# Minibinder edits against a PemK family transcriptional regulator

The target is a PemK family transcriptional regulator from the Parcubacteria group.

Target sequence: MSFDFDNMYCGAIHRGDIILFFEDGKTQECPAVVVQDDALNQGLPTVICAKIEPYQKGDDVFVNEVLLPKEETGLGKDSICMLHKLETIERVQIVAKKAELPEETIQRIYHAVDITLGRFRDRV

Starting binder: GARARLLRAAAALLNYLVNATEREQFKRLRRAFKAVVEDGVKLSPETEREIEEVVSRNGPRNRRAFDEFLEAARAA

This is the structural model for those sequences.
Amino acid sequence: MSFDFDNMYCGAIHRGDIILFFEDGKTQECPAVVVQDDALNQGLPTVICAKIEPYQKGDDVFVNEVLLPKEETGLGKDSICMLHKLETIERVQIVAKKAELPEETIQRIYHAVDITLGRFRDRV
Amino acid sequence: GARARLLRAAAALLNYLVNATEREQFKRLRRAFKAVVEDGVKLSPETEREIEEVVSRNGPRNRRAFDEFLEAARAA
């Protein structure tokens, strides 16, 4: 576990927030979007998030991914949120909040989660 | 080691307290935990009572995290 008492983000975390966190054993900040529901964000010691990587021009954006414009995330470049790369992190790993995604973008993210989990196949 | 266990226990408790306390209260408690972990000081009785009050109005997982921190601190 990588934890620095002085680096911890102390504010509230909500669904759709763009955050930076430290992976265990790493010193490089990793961007992610919080996908965990706010009732759980309030009570759990952990947060489910989806990793974000820079968008490379010419790359396909697959149905399980969401393109995030830099204007929405406060990250210096357009990015891709990958819903197949979900991580559960400890709340103390969060070191910054960069932005709050608009509801429309959050809805696209949850659509991609449903695709990732095969939820459309589970209809009865 | 004992210090690594104490750091893990402090972090585990902070995971809960950040949601259960106001921002300035949280920052003060975090400073106290840092001193316990890094400088080997004992948690003051006043701070223990403060955390106890927070834990008592939250769920049993908060309680267990606090108990584990106190055990780790005694062992260090």
């Amino acid at each position: 576990m990588s934890f620095d008492f002085d680096n911890m983000y102390c504010g509230a975390i909500h669904r759709g927030d763009i955050i930076l966190f430290f992976e265990d054993g790493k010193t490089q900040e990793c961007p992610a979007v919080v996908v965990q529901d706010d009732a759980l964000n309030q009570g759990l010691p952990t947060v489910i998030c989806a990793k974000i990587e820079p968008y490379q021009k010419g790359d396909d954006v697959f149905v399980n991914e969401v393109l995030l414009p830099k204007e929405e995330t406060g990250l210096g470049k357009d990015s891709i949120c990958m819903l197949h790369k979900l991580e559960t992190i400890e709340r103390v790993q969060i070191v910054a909040k960069k932005a709050e995604l608009p509801e429309e973008t959050i809805q696209r993210i949850y659509h991609a989660v449903d695709i990732t989990l095969g939820r459309f196949r589970d209809r009865v | 080691g004992a210090r690594a266990r104490l750091l893990r226990a402090a972090a585990a408790l902070l995971n809960y307290l950040v949601n259960a306390t106001e921002r300035e209260q949280f920052k003060r408690l975090r400073r106290a935990f840092k001193a316990v972990v890094e400088d080997g000081v004992k948690l003051s009785p006043e701070t223990e009572r403060e955390i106890e009050e927070v834990v008592s109005r939250n769920g049993p997982r908060n309680r267990r995290a606090f108990d584990e921190f106190l055990e780790a601190a005694r062992a260090a």

All structures and binding effects here are a model's predictions, presumably reasonable but not measured.

## E38Q

E38Q is predicted to be harmless, leaving the starting design as the running best. Glutamate and glutamine at this second-helix position both only graze target F5, so the charge seems to matter little.

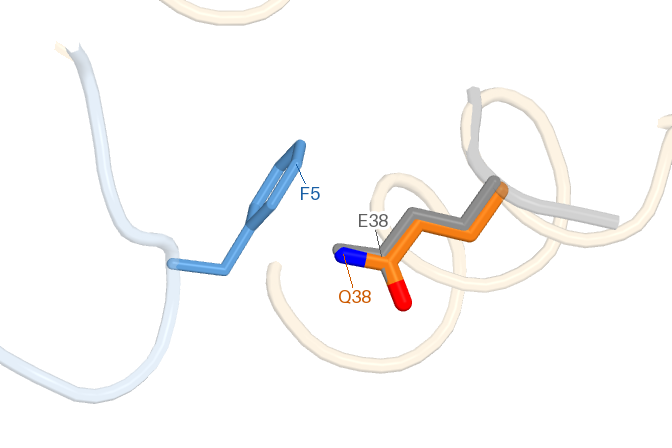
Binder edit E38Q beside target F5, with the old side chain in gray, the new one in orange and target residues in blue. The close-ups each come from a single predicted structure, whose polar contacts are dashed; the discussion ignores those that don't recur across predictions.

## R8Y and F33Y

Together, R8Y and F33Y are predicted to be very damaging and are dropped. Binder R8, in the first helix, rests against target M1, while binder F33, in the second, skims target F5. The mutant cannot be placed reliably on the target, and either tyrosine could be responsible.

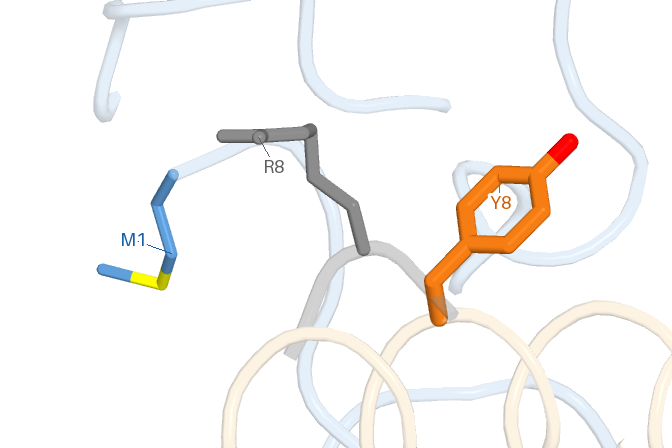
Binder edit R8Y with target M1.

## F33D

F33D alone is predicted to be severely harmful and is discarded. Again, no dependable binding arrangement emerges. Since binder F33 has so little contact with target F5, its ring may mainly support the binder's own hydrophobic core, where a charged aspartate would fit poorly.

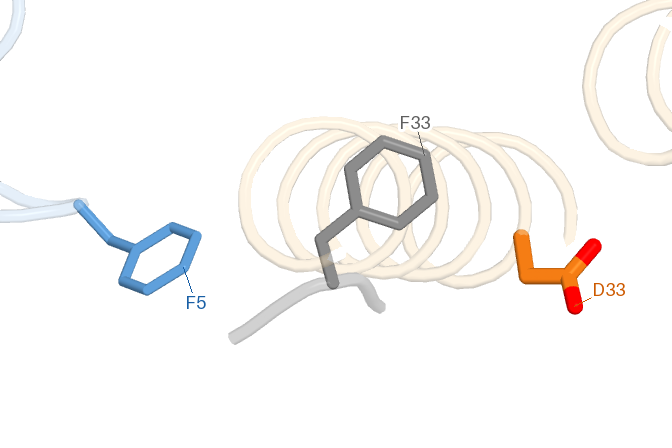
Binder edit F33D, overlaid on the earlier design's pose, with target F5.

## N15F

The prediction for N15F is heavy damage, so the starting design stays. Binder N15, in the first helix, nestles against target P45, R91 and V92, hydrogen bonding to E90 and the backbone of R91 and V92. With phenylalanine, the binder's placement becomes uncertain. The ring cannot form those bonds and may be too large for the space.

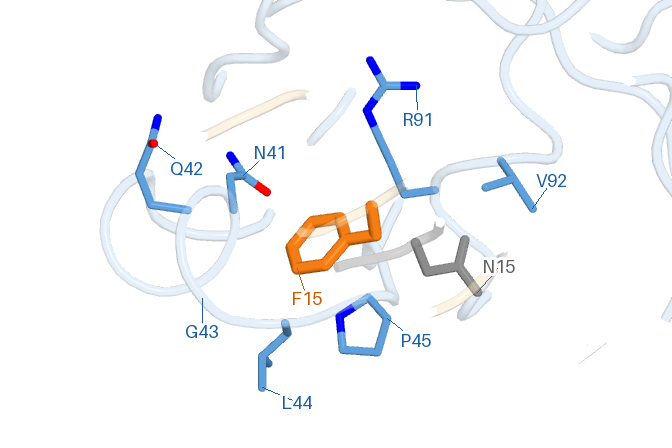
Binder edit N15F among target residues including P45, R91 and V92.

## Y16H and N19H

Y16H with N19H is predicted to be harmful and is not kept. Binder H16 still lies against target P45, as the tyrosine does. Binder N19 hydrogen bonds to the backbone of target N41 and L44, whereas H19 bonds to that of Q42 and L44 and leans on G43. Binder N15 also loses its packing against target R91, and binder V18 against target C10. The larger histidine at 19 may shift the helix, though neither edit is tested alone.

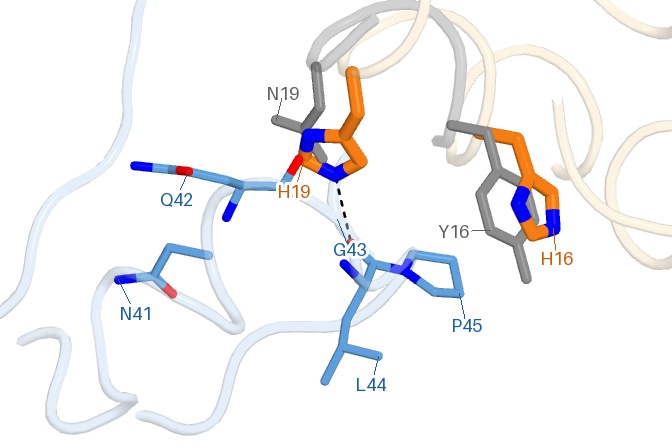
Binder edits Y16H and N19H along target N41 to P45.

## N15G and R23E

The pair N15G and R23E is predicted to be helpful, and this mutant becomes the running best. Glycine gives up the hydrogen bonds of binder N15 and only brushes target L44, P45, R91 and V92. Binder E23 lacks even the arginine's faint contact with target C10. Binder L7 gains target F3, but binder A10, N19 and K27 each lose an interaction.

These contacts do not explain the gain. Position 15 may be cramped, which would also fit the phenylalanine result, but R23E could equally be responsible.

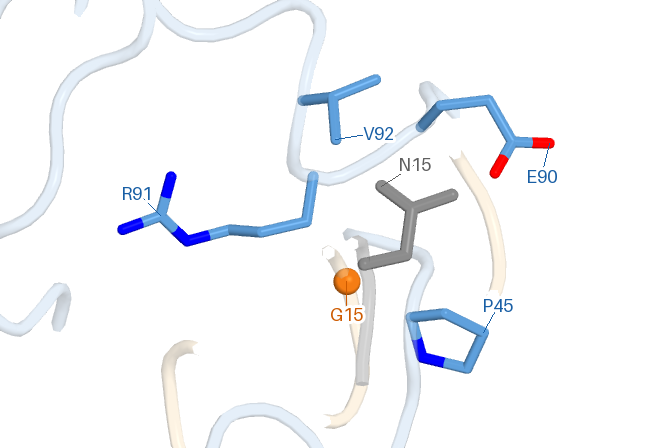
Binder edit N15G facing target P45, E90, R91 and V92.

## A11M and A12T

Adding A11M and A12T is predicted to be advantageous, and both carry forward into a new running best. Binder A11 touches target M1, F3 and V92; methionine keeps F3 and V92, and its flexible, nonpolar side chain may fill the space between them better. Binder T12 lightly touches target E90 as well as the P45 that alanine reaches.

Binder N19 regains its bond to the target L44 backbone, and binder K27 and K34 settle against target C10 and D6 respectively, while binder L14 loses target F3. The benefit cannot be assigned to either edit alone.

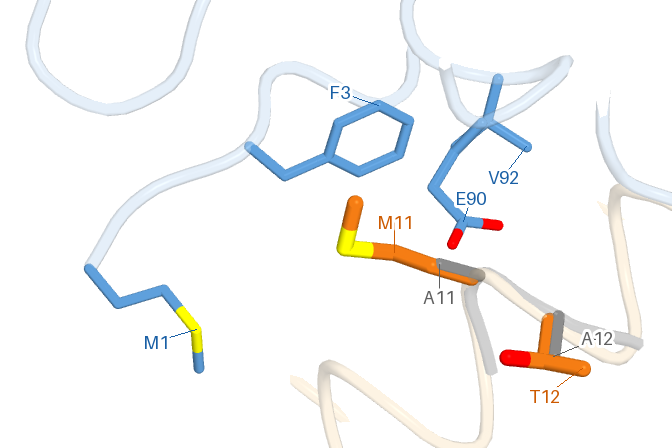
Binder edits A11M and A12T near target M1, F3, E90 and V92.

## Y16L and K34R

Y16L plus K34R is predicted to be damaging, so neither is retained. Binder L16 adds target L44 to its P45 contact. Binder R34 preserves the lysine's contact with target F5 and salt bridge to D6, but no longer fits closely against D6. Binder K27 loses target C10, and binder R30 loses its bond to the target M8 backbone. Keeping the charge and adding a hydrophobic contact are apparently not enough.

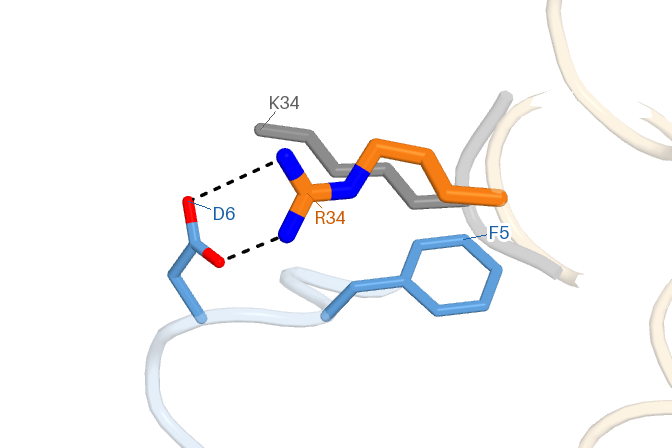
Binder edit K34R with target F5 and D6.

## Y16F and N19D

The mutant carrying Y16F and N19D is predicted to suffer harm, and the running best is unchanged. Binder F16 extends the tyrosine's P45 contact across target G43 and L44. Binder D19 forms a salt bridge with target R91 but loses the asparagine's bonds to the backbone of N41, Q42 and L44. Aspartate's side chain cannot donate hydrogen bonds to backbone carbonyls, a plausible cost, although the missing hydroxyl at 16 may also matter.

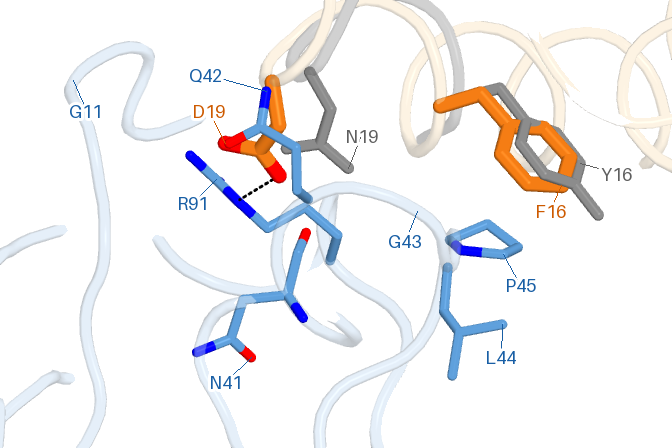
Binder edits Y16F and N19D near target N41 to P45 and R91.

## M11P and E23L

Combining M11P with E23L is predicted to be very harmful, and both are set aside. Binder P11 keeps target F3 but loses V92, and nearby binder L7 comes away from target F3 and F5. Binder L23 makes firmer contact with target C10 than glutamate does, while binder K27 loses it. Proline probably distorts the first helix, since it lacks the backbone NH that helical hydrogen bonding needs.

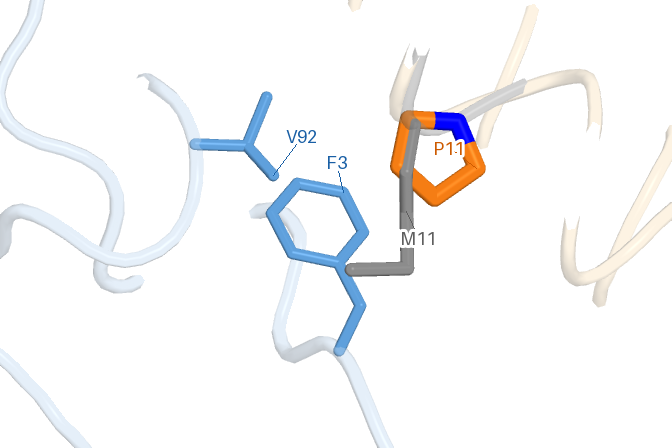
Binder edit M11P with target F3 and V92.

## A4H and R30Y

A4H and R30Y together are predicted to be highly damaging and go no further. Neither residue at binder position 4 engages the target consistently. Binder R30 hydrogen bonds to the backbone of target F5 and M8; tyrosine keeps the F5 bond and lies against both residues. Binder N19 loses a bond to the target Q42 backbone. These modest changes hardly explain so large a drop, though a rigid ring may suit this loop poorly.

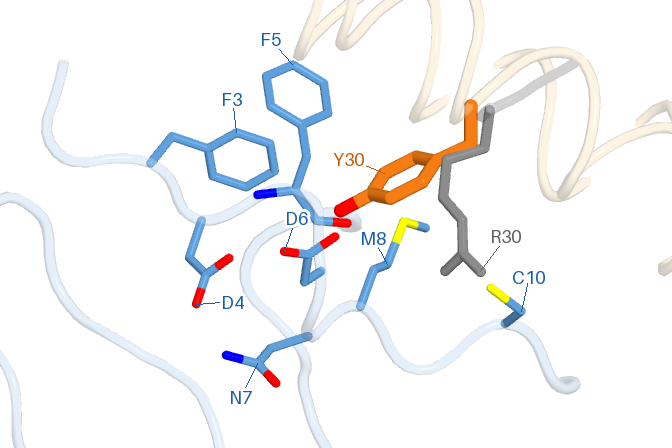
Binder edit R30Y beside the target loop containing F5 and M8.

## E23V and R30N

E23V with R30N is predicted to be tolerated, without displacing the running best. Binder V23, like glutamate, just grazes target C10. Binder N30 retains the arginine's contact and backbone bond with target F5, but not the M8 bond, which therefore looks dispensable here.

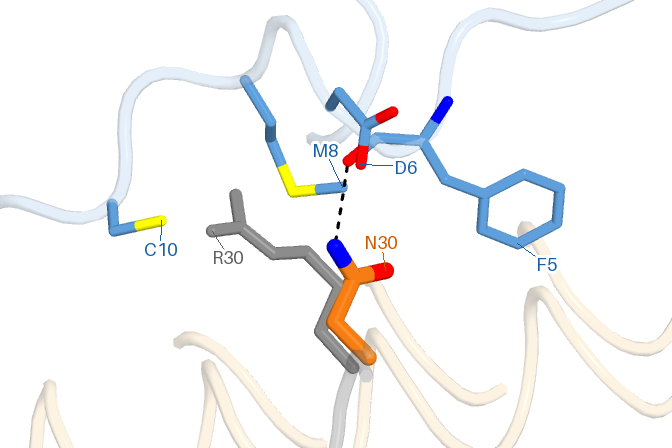
Binder edit R30N with target F5, D6, M8 and C10.

## V18I

On its own, V18I is predicted to be helpful and gives the new running best. Binder V18 touches target M8, C10 and R91, while isoleucine keeps only C10 and R91. Binder M11 gains target E90, and binder R30 trades its bond to the target M8 backbone for packing against M8. Binder N19 loses its hydrogen bonds with target Q42. The extra carbon may give a snugger nonpolar fit that outweighs the lost bonds.

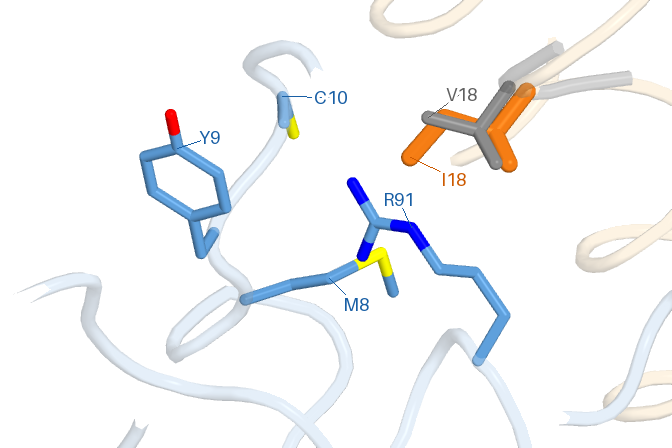
Binder edit V18I among target M8, Y9, C10 and R91.

## R30N

R30N by itself is predicted to be harmless, and the running best keeps arginine. Binder N30 no longer rests against target F5 or M8 but still hydrogen bonds to the F5 backbone. Arginine's length and charge thus appear unnecessary.

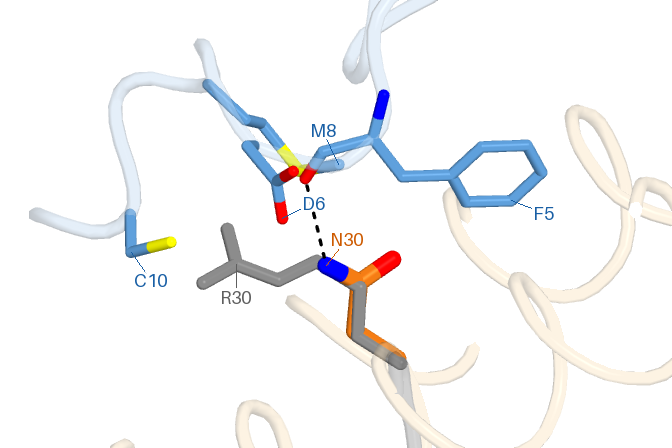
Binder edit R30N near target F5 and M8.

## M11A and E23P

Introducing M11A and E23P is predicted to be harmful, so both are left out. Binder A11 touches target M1 and F3 but loses the methionine's reach to E90 and V92, and binder L7 loses target F5. Binder P23 drops the glutamate's slight contact with target C10. This fits a preference for a longer side chain at 11, although the proline could also disturb the second helix.

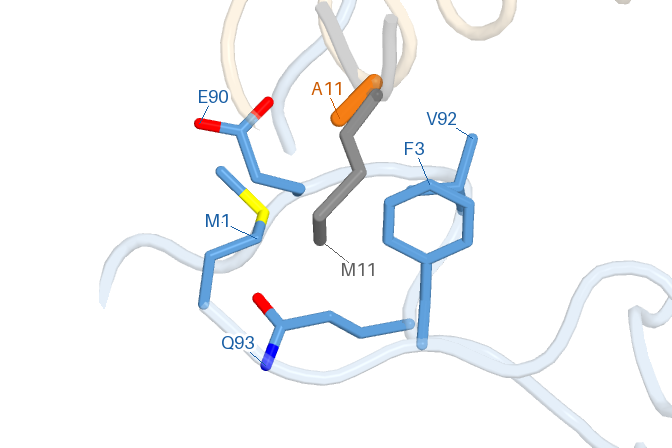
Binder edit M11A with target M1, F3, E90, V92 and Q93.

## E24P and R30N

E24P alongside R30N is predicted to be tolerated, and the running best stands. Binder position 24 has no lasting target contact with either residue, and binder N30 again keeps only the bond to the target F5 backbone. Proline may fit because 24 lies near the start of the second helix, where a backbone NH is less needed.

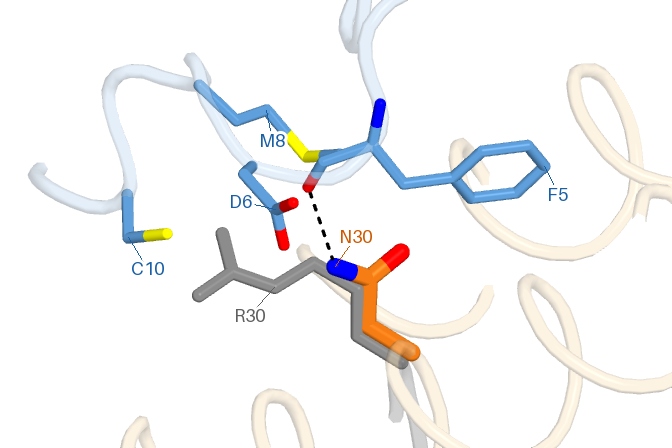
Binder edit R30N facing target F5, D6, M8 and C10.

## The best design

The best design carries A11M, A12T, N15G, V18I and R23E. It is predicted to bind far better than the start, with a confidently modelled interface.

Final binder: GARARLLRAAMTLLGYLINATEEEQFKRLRRAFKAVVEDGVKLSPETEREIEEVVSRNGPRNRRAFDEFLEAARAA

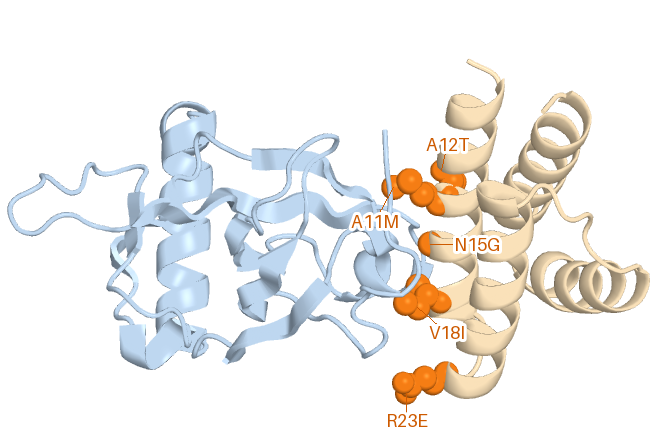
The final complex, with the target in pale blue, the binder in pale orange and side chains that differ from the start as orange spheres.

## What this target wants

The predictions favor nonpolar cover for the target's N-terminal loop. Binder L7, L14 and V37 meet target F5, binder M11 spans target F3 and V92, and binder F26 meets target M8 and C10. Isoleucine is preferred to valine at binder position 18, against target C10 and R91. Glycine at 15 and threonine at 12 belong to the best design, though each arrives with a partner edit.

The favored polar contacts are binder N19 to the backbone of target N41 and L44, binder K34 to target D6, and arginine or asparagine at binder position 30 to the target F5 backbone. Binder Y16, against target P45, is worth keeping, though its replacements all come in pairs of edits.

The predictions argue against phenylalanine at binder position 15 and aspartate at 33. Proline at 11, tyrosine at 30, and histidine or aspartate at 19 also look unfavorable, with less certain blame. Binder positions 24 and 38 appear more forgiving.